# Designing a minibinder against a pyridoxamine 5'-phosphate oxidase domain

How do you cover a patch of protein where greasy side chains lie among lysines, and helix gives way to loop? Burying nonpolar surface is generally favorable, but each polar group taken out of water needs a new partner. That is the problem at this site on the pyridoxamine 5'-phosphate oxidase N-terminal domain-containing protein from Candidatus Roizmanbacteria.

The target sequence: MTLATASSSGTPWASPVYYCMDENNNFYFASSPKSRHMKNIESNNAASFAIFDSTAPEGKGCGVQGMGTVKKLNNLELLIGMKYYISTFLKMKPSMYKEKGFYRLYKLTPVKFYVTDNDSDVDKRIQVKLNA

The starting design, an 87-residue minibinder: MTFREAIRDHIDFARRKVAEPGHDPDNYRQGIFMHSANLAEALVGEDNPLVQEMEAIVAKGTFTEDDVEEFFRLLKQALEEAWERQQ

In silico complex, binder last:
Amino acid sequence: MTLATASSSGTPWASPVYYCMDENNNFYFASSPKSRHMKNIESNNAASFAIFDSTAPEGKGCGVQGMGTVKKLNNLELLIGMKYYISTFLKMKPSMYKEKGFYRLYKLTPVKFYVTDNDSDVDKRIQVKLNA
Amino acid sequence: MTFREAIRDHIDFARRKVAEPGHDPDNYRQGIFMHSANLAEALVGEDNPLVQEMEAIVAKGTFTEDDVEEFFRLLKQALEEAWERQQ
């Protein structure tokens, strides 16, 4: 997932993050609290996102985009959600998380969520209805 | 789900994953242990002695069955300590 964040002055930053989802269309990702995108989130918790498989055949690609808010998981959310993260990334070696990589789990709650329909002759997006 | 139910759910999940057969069982176990120790660190802090002991086991990279049982003993204690702090 490409996460788009901005500083309090509006300077944009794009960050590729590994993610998983729950049954309610929320995104979970791990990041260092010291990363530029998490420093942006501390001052401005609004984010947008895009997911696109660039290896899909031309005309068969499907994309997801939207915007929402990012928060650090509370203790119960973290305890419940950690199994989804582990299950998604079970084959990732610990060495891929750098040295003693200090990370936290974050939740992106979408406010607007769109899927791309590539079956039409024009770039068309279908808005997904979300519970606030 | 209550906090105590979520503790049990995580430990049961992690024990099942550690017991699954794999191509490189120590590397697989190390990943599960690392994520579970990071969970505990987030809840009780990096300076907590239980977290430090768990991290020492993770750093071994190869795990006896005694290491597995000791890790889950420490994890359960750390997560229960997190629950007690909310009381």
């Amino acid at each position: 997932m490409t996460l788009a964040t901005a500083s309090s002055s509006g300077t944009p930053w794009a960050s590729p993050v590994y993610y998983c989802m729950d049954e309610n269309n929320n995104f979970y990702f791990a990041s260092s609290p010291k990363s530029r995108h998490m420093k942006n989130i501390e001052s401005n918790n609004a984010a947008s996102f895009a997911i696109f498989d660039s290896t899909a055949p031309e005309g068969k690609g499907c994309g997801v985009q939207g915007m929402g808010t990012v928060k650090k998981l509370n203790n119960l959310e973290l305890l419940i959600g950690m199994k989804y993260y582990i299950s998604t990334f079970l084959k990732m070696k610990p060495s891929m998380y750098k040295e003693k990589g200090f990370y936290r789990l974050y939740k992106l709650t979408p406010v607007k969520f769109y899927v791309t329909d590539n079956d039409s002759d024009v770039d068309k997006r279908i808005q997904v209805k979300l519970n606030a | 789900m209550t906090f105590r139910e979520a503790i049990r759910d995580h430990i049961d999940f992690a024990r099942r994953k550690v017991a699954e057969p794999g191509h490189d069982p120590d590397n697989y176990r190390q990943g599960i242990f690392m994520h579970s120790a990071n969970l505990a660190e987030a809840l009780v802090g990096e300076d907590n002695p239980l977290v430090q002991e768990m991290e020492a086991i993770v750093a071994k990279g190869t795990f006896t069955e005694d290491d597995v049982e000791e890790f889950f003993r420490l994890l359960k204690q750390a997560l229960e300590e997190a629950w007690e702090r909310q009381q």

The binder meets the target mainly through its first two helices. Every change is to a binder residue, and each trial is built on and compared with the best design so far. All structures and outcomes here are computed predictions, plausible but unconfirmed by experiment.

1. Can you tell whether F3→E + H35→E improves this binder's affinity? No, predicted affinity drops sharply. F3 on helix 1 lies against the target's N75, L76 and L79, while H35 on helix 2 meets its Y85, I86 and Y97 and hydrogen-bonds to its Y103. With the glutamates, no reliable bound arrangement emerges. Burying charge in these largely nonpolar surroundings is probably costly, though the blame cannot be divided between the changes.

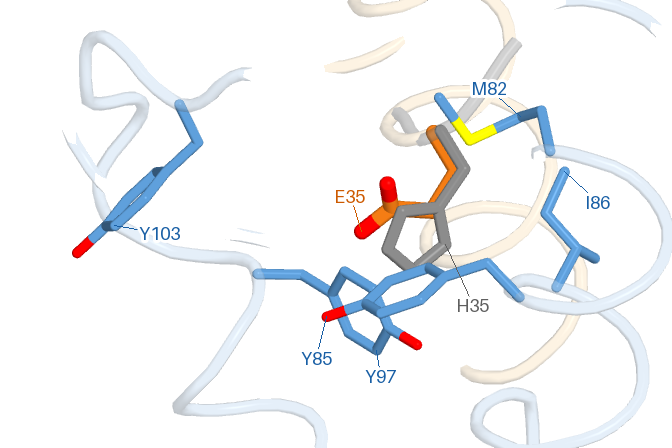
H35→E, with the old side chain gray, the new one orange, and target residues M82, Y85, I86, Y97 and Y103 blue. These views use one predicted model apiece and draw its polar contacts as dashes; the text counts only contacts that most of the models share.

2. What happens to binding if we go with H10→W + Q30→G? It is predicted to weaken. On helix 1, tryptophan keeps the histidine's contact with target M82 and adds K83 and I86. On helix 2, glycine trades packing against target P94 for a backbone hydrogen bond to Y97. Binder R16 also ends up near the like-charged target K83. That repulsion, tryptophan's bulk or glycine's tendency to destabilize helices could each outweigh the gains.

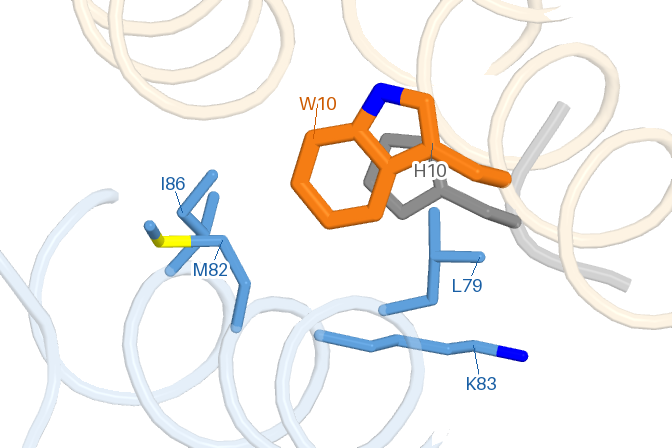
H10→W beside target L79, M82, K83 and I86.

3. Does A42→S confer improved recognition of the target? No, predicted recognition is essentially unaffected. The helix 2 alanine rests against target R104, whereas serine only grazes L78, Y103 and R104. Either small side chain seems acceptable here, and the alanine stays.

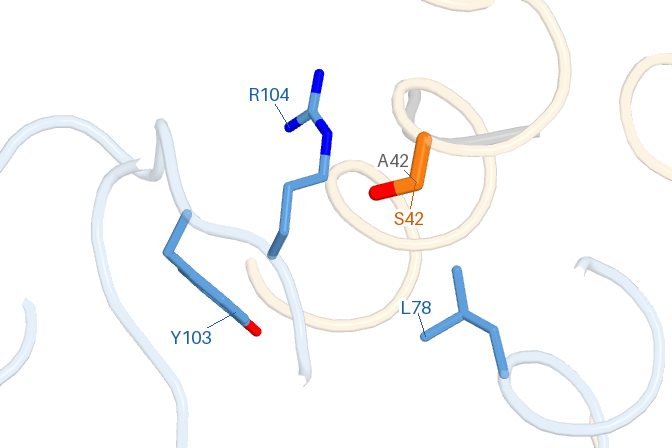
A42→S near target L78, Y103 and R104.

4. Would you expect G31→D + L39→H to loosen this binder's hold? Yes, the modelled hold loosens greatly. On helix 2, G31 only brushes target P94, but L39 nestles among the target's L78, L79 and M82. The variant cannot be placed on the target with confidence. A polar histidine plausibly suits that greasy patch poorly, although the aspartate's charge may also be responsible.

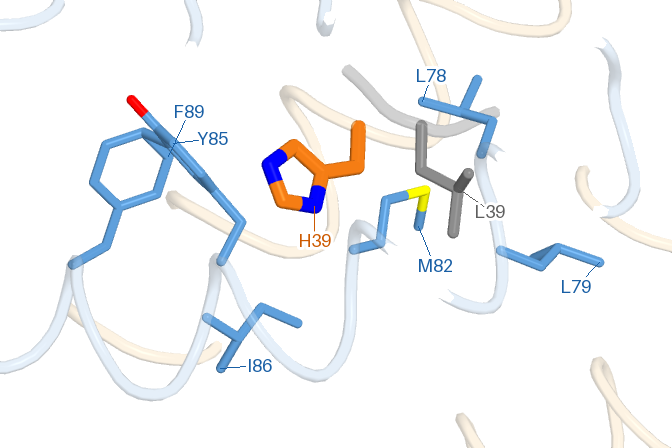
L39→H with target L78, L79, M82, Y85, I86 and F89.

5. Could you say whether H35→R + E55→L improves affinity? No, computed affinity is steady. Arginine remains against target Y85 and I86 and hydrogen-bonds to the backbone of F89 instead of to Y103. Leucine on helix 3 gives up the salt bridge to target K100 and finds no lasting partner. The effects may be small or may cancel, and the starting design remains our base.

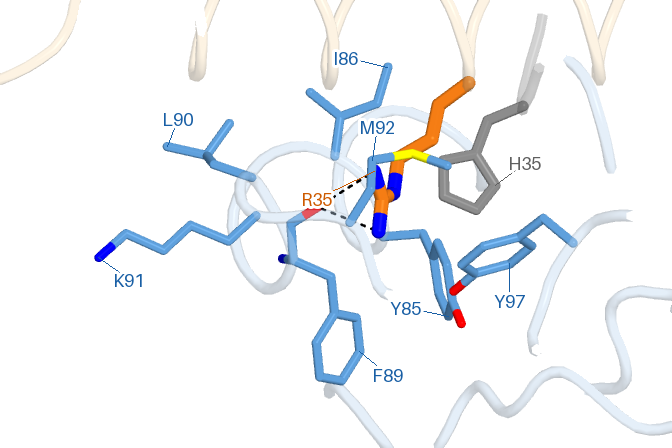
H35→R with target Y85, I86, F89 to M92, and Y97.

6. What becomes of binding with Y28→E + G31→N? It is predicted to improve, and both helix 2 changes are carried forward. Where glycine offered almost nothing, asparagine hydrogen-bonds to the target backbone at F89, L90 and M92, bonds to Y97, and leans on L90. Glutamate touches target L90 much as tyrosine did. Elsewhere, binder D24 and E41 form salt bridges to target K93 and R104 respectively, and binder N27 bonds to the backbone of target K91. An amide can both donate and accept hydrogen bonds, which suits an exposed loop backbone, but this trial does not separate the two changes.

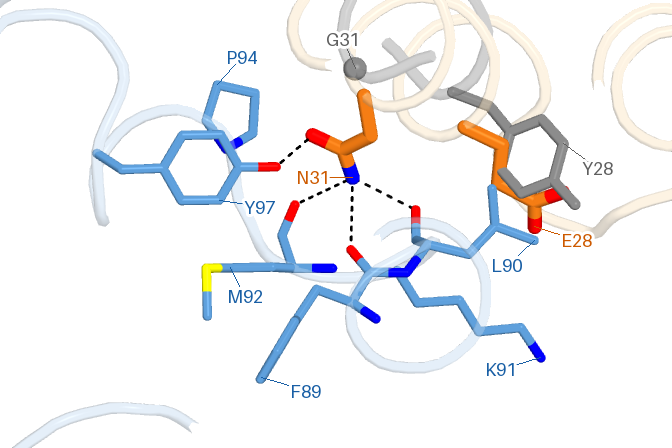
Y28→E + G31→N beside target F89 to M92, P94 and Y97.

7. Does H10→F give better recognition of the target? Yes, predicted recognition improves, and the change joins the best design so far. Histidine lay against target M82 alone, while phenylalanine spans L79, M82, K83 and I86. A nonpolar ring probably matches this face of the target helix, including the hydrocarbon stem of its lysine. The gain comes even though binder N31 loses its bond to target Y97.

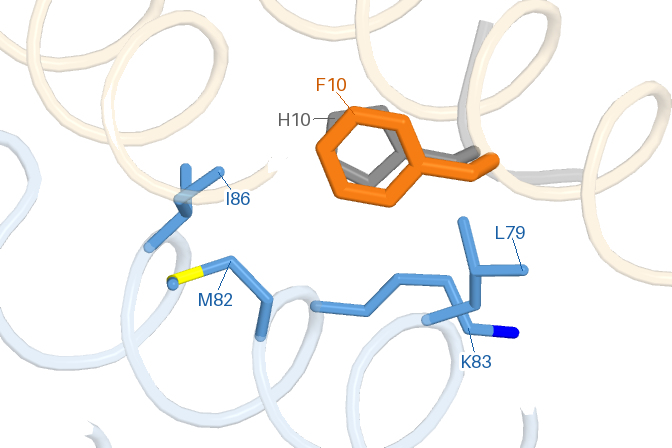
H10→F beside target L79, M82, K83 and I86.

8. Would you expect N27→L to loosen the hold? No, the predicted hold is about the same. In the best design so far, N27 on helix 2 only skims the target loop from L90 to P94. Leucine settles against target K91 and binder N31 regains its bond to target Y97, but binder D24 loses its salt bridge. With no net benefit, the asparagine stays.

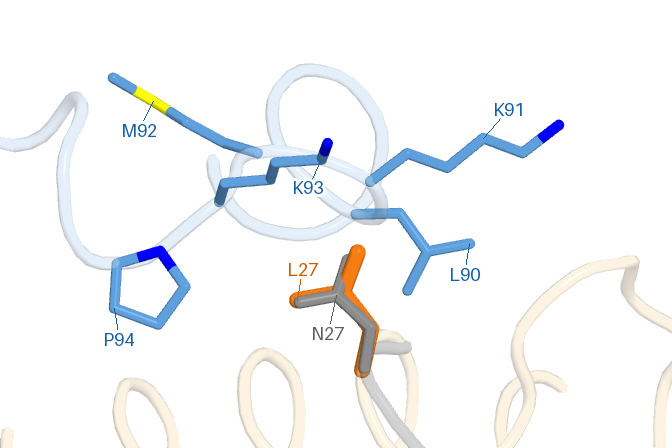
N27→L along target residues L90 to P94.

9. Can you judge whether K17→Y + L79→V improves affinity? No, predicted affinity drops. K17 on helix 1 hardly reaches target S87, and tyrosine makes a fuller contact with target L90. The binder's own L79, on helix 4, grazes the target's L79, a contact that valine cannot maintain. Binder I7 also leaves target L79, and binder D24 parts from target K93. The pair may disturb how helix 1 sits, but neither change can be singled out.

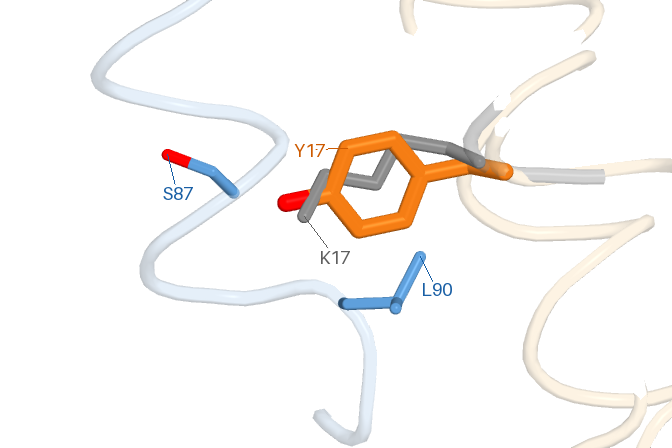
K17→Y near target S87 and L90.

10. What happens to binding if we choose H35→N? Very little: it is predicted to be roughly unchanged, so histidine stays. Asparagine no longer packs against target Y103, but it keeps the hydrogen bond to that residue and still meets Y85 and I86. A compact, neutral polar side chain apparently supplies what this position needs.

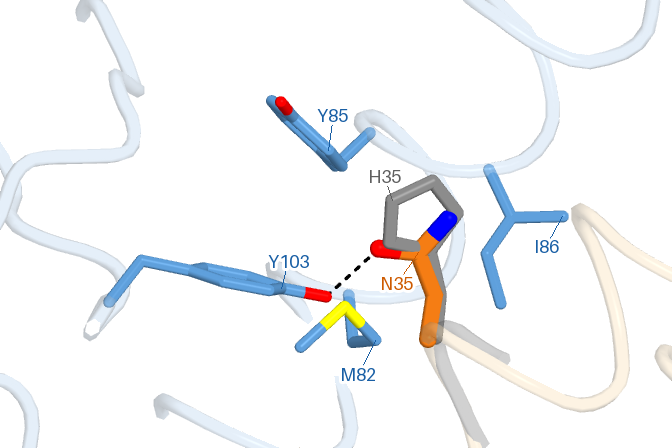
H35→N with target M82, Y85, I86 and Y103.

11. Does F13→V help the binder recognize its target? No, modelled recognition stays about level. Valine on helix 1 touches target K83 and I86, as phenylalanine does. Nearby contacts reshuffle, with binder K17 gaining target S87 and binder E28 losing target L90. The large ring seems dispensable, although it is retained.

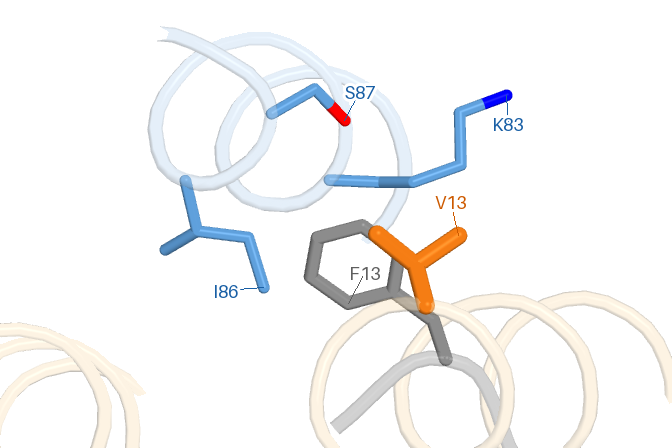
F13→V beside target K83, I86 and S87.

12. Should F13→E loosen the binder's grip? No, the computed grip is much the same, and the change is set aside. Glutamate still lies against target K83 and I86 and adds a hydrogen bond to S87, while binder D9 loses its salt bridge to target K83. This position probably sits at the rim, where a side chain's stem can pack while its charged tip stays in water.

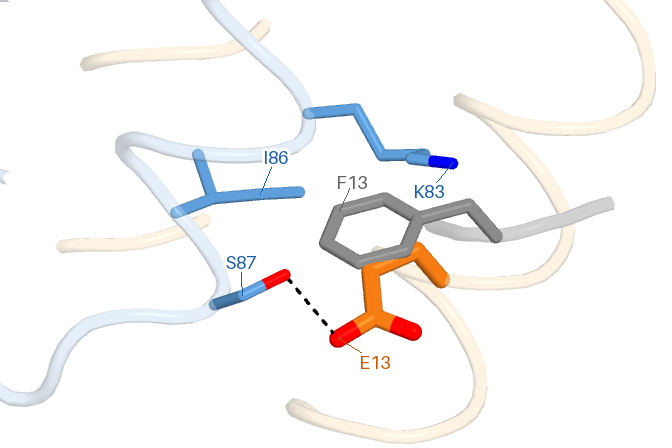
F13→E beside target K83, I86 and S87.

13. Would you say that L43→F improves affinity? No, predicted affinity holds steady. Leucine on helix 2 meets target N75, and phenylalanine extends to L78 and L79 as well. Binder Q86 gains a hydrogen bond to target N75, but binder F3 loses target L76. The bigger ring may simply redistribute the packing, so leucine stays.

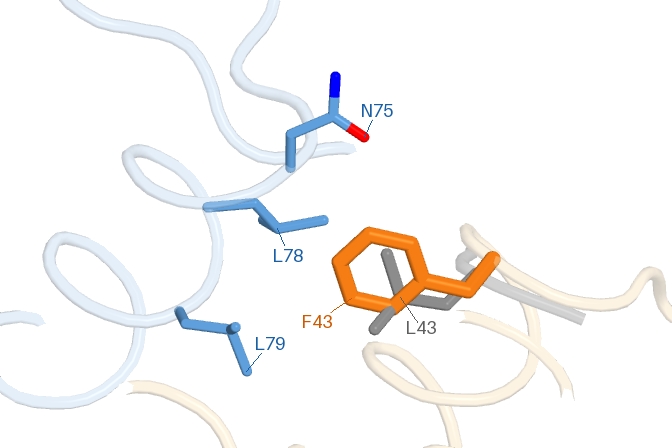
L43→F near target N75, L78 and L79.

14. How does binding respond to H35→R on its own? It is predicted to get weaker. Arginine lies against target Y85, I86 and Y97 but gives up the hydrogen bond to Y103. Binder N38 loses both its packing and its backbone hydrogen bond with target Y103, and binder E41 loses its bridge to target R104. The longer side chain may unsettle this stretch of helix 2. Arginine was tolerated in trial 5, but it came with another change, in a design that had neither that N38 bond nor that bridge to lose.

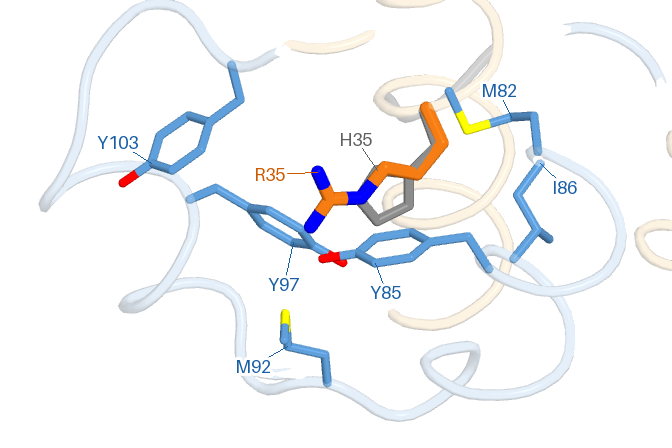
H35→R with target M82, Y85, I86, M92, Y97 and Y103.

15. Does F10→L + N31→L confer better recognition? No, predicted recognition becomes far worse. Leucine at position 10 keeps target K83 but loses L79, M82 and I86. Leucine at position 31 cannot make the side-chain hydrogen bonds to the backbone of target L90 and M92, and rests on P94 and Y97 instead. Thinner packing and an unpartnered loop are both plausible causes, in unknown proportion.

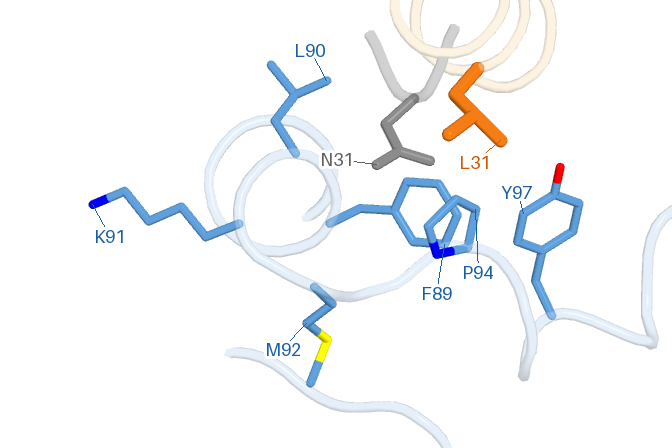
N31→L beside target F89 to M92, P94 and Y97.

16. Would you expect D24→N + Q30→H to weaken the hold? No, the modelled hold is roughly unchanged, and neither change is kept. Asparagine in the binder's loop gives up the salt bridge to target K93, and histidine loses glutamine's faint contact with target P94. The bridge seems to be worth little, as is common for charge pairs exposed to water.

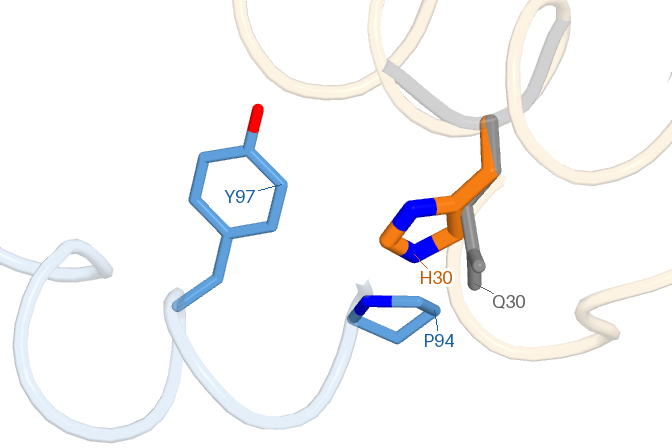
Q30→H near target P94 and Y97.

17. Can you tell whether Q30→V raises affinity? No, predicted affinity is steady. Valine sits against target P94, which glutamine only brushes. That small nonpolar contact is apparently too slight to matter, and glutamine stays.

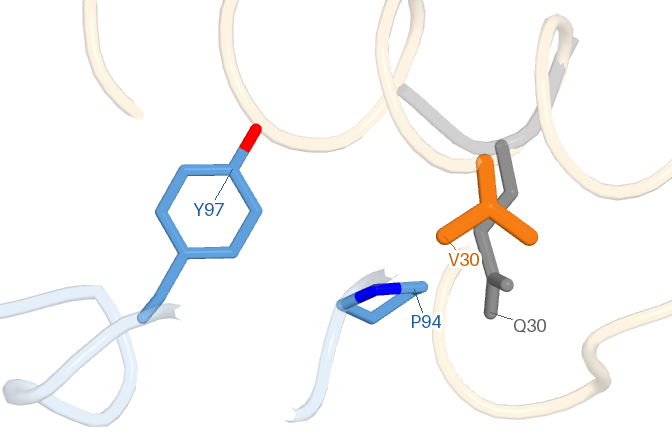
Q30→V near target P94 and Y97.

The best design overall comes from trial 7 and carries H10→F + Y28→E + G31→N. It is predicted to bind far better than the starting design, with a confidently modelled interface.

Its sequence: MTFREAIRDFIDFARRKVAEPGHDPDNERQNIFMHSANLAEALVGEDNPLVQEMEAIVAKGTFTEDDVEEFFRLLKQALEEAWERQQ

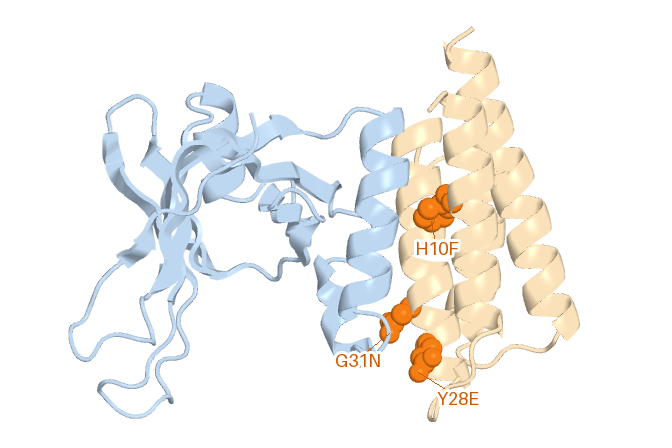
The whole final complex, with the target pale blue, the binder pale orange, and the side chains that differ from the start as orange spheres.

So what does this target want from a binder? The predictions favor nonpolar side chains against the target's L78, L79, M82 and I86, supplied by binder F3, F10 and L39. The evidence is cleanest for phenylalanine at position 10, since the other two were changed only in pairs. They also favor compact, neutral hydrogen-bonding groups on helix 2: asparagine at position 31 facing the backbone of target L90 and M92, and histidine or asparagine at position 35 facing target Y103.

The predictions argue against arginine at position 35 in the final setting. Less certainly, because the changes came in pairs, they disfavor acids at binder positions 3, 31 and 35, histidine at 39, leucine at 31, and tryptophan or leucine at 10. Binder positions 13, 24, 27, 42 and 43 accept the substitutions tried, as position 30 accepts histidine or valine, but extra contacts at these places bring no predicted gain in binding.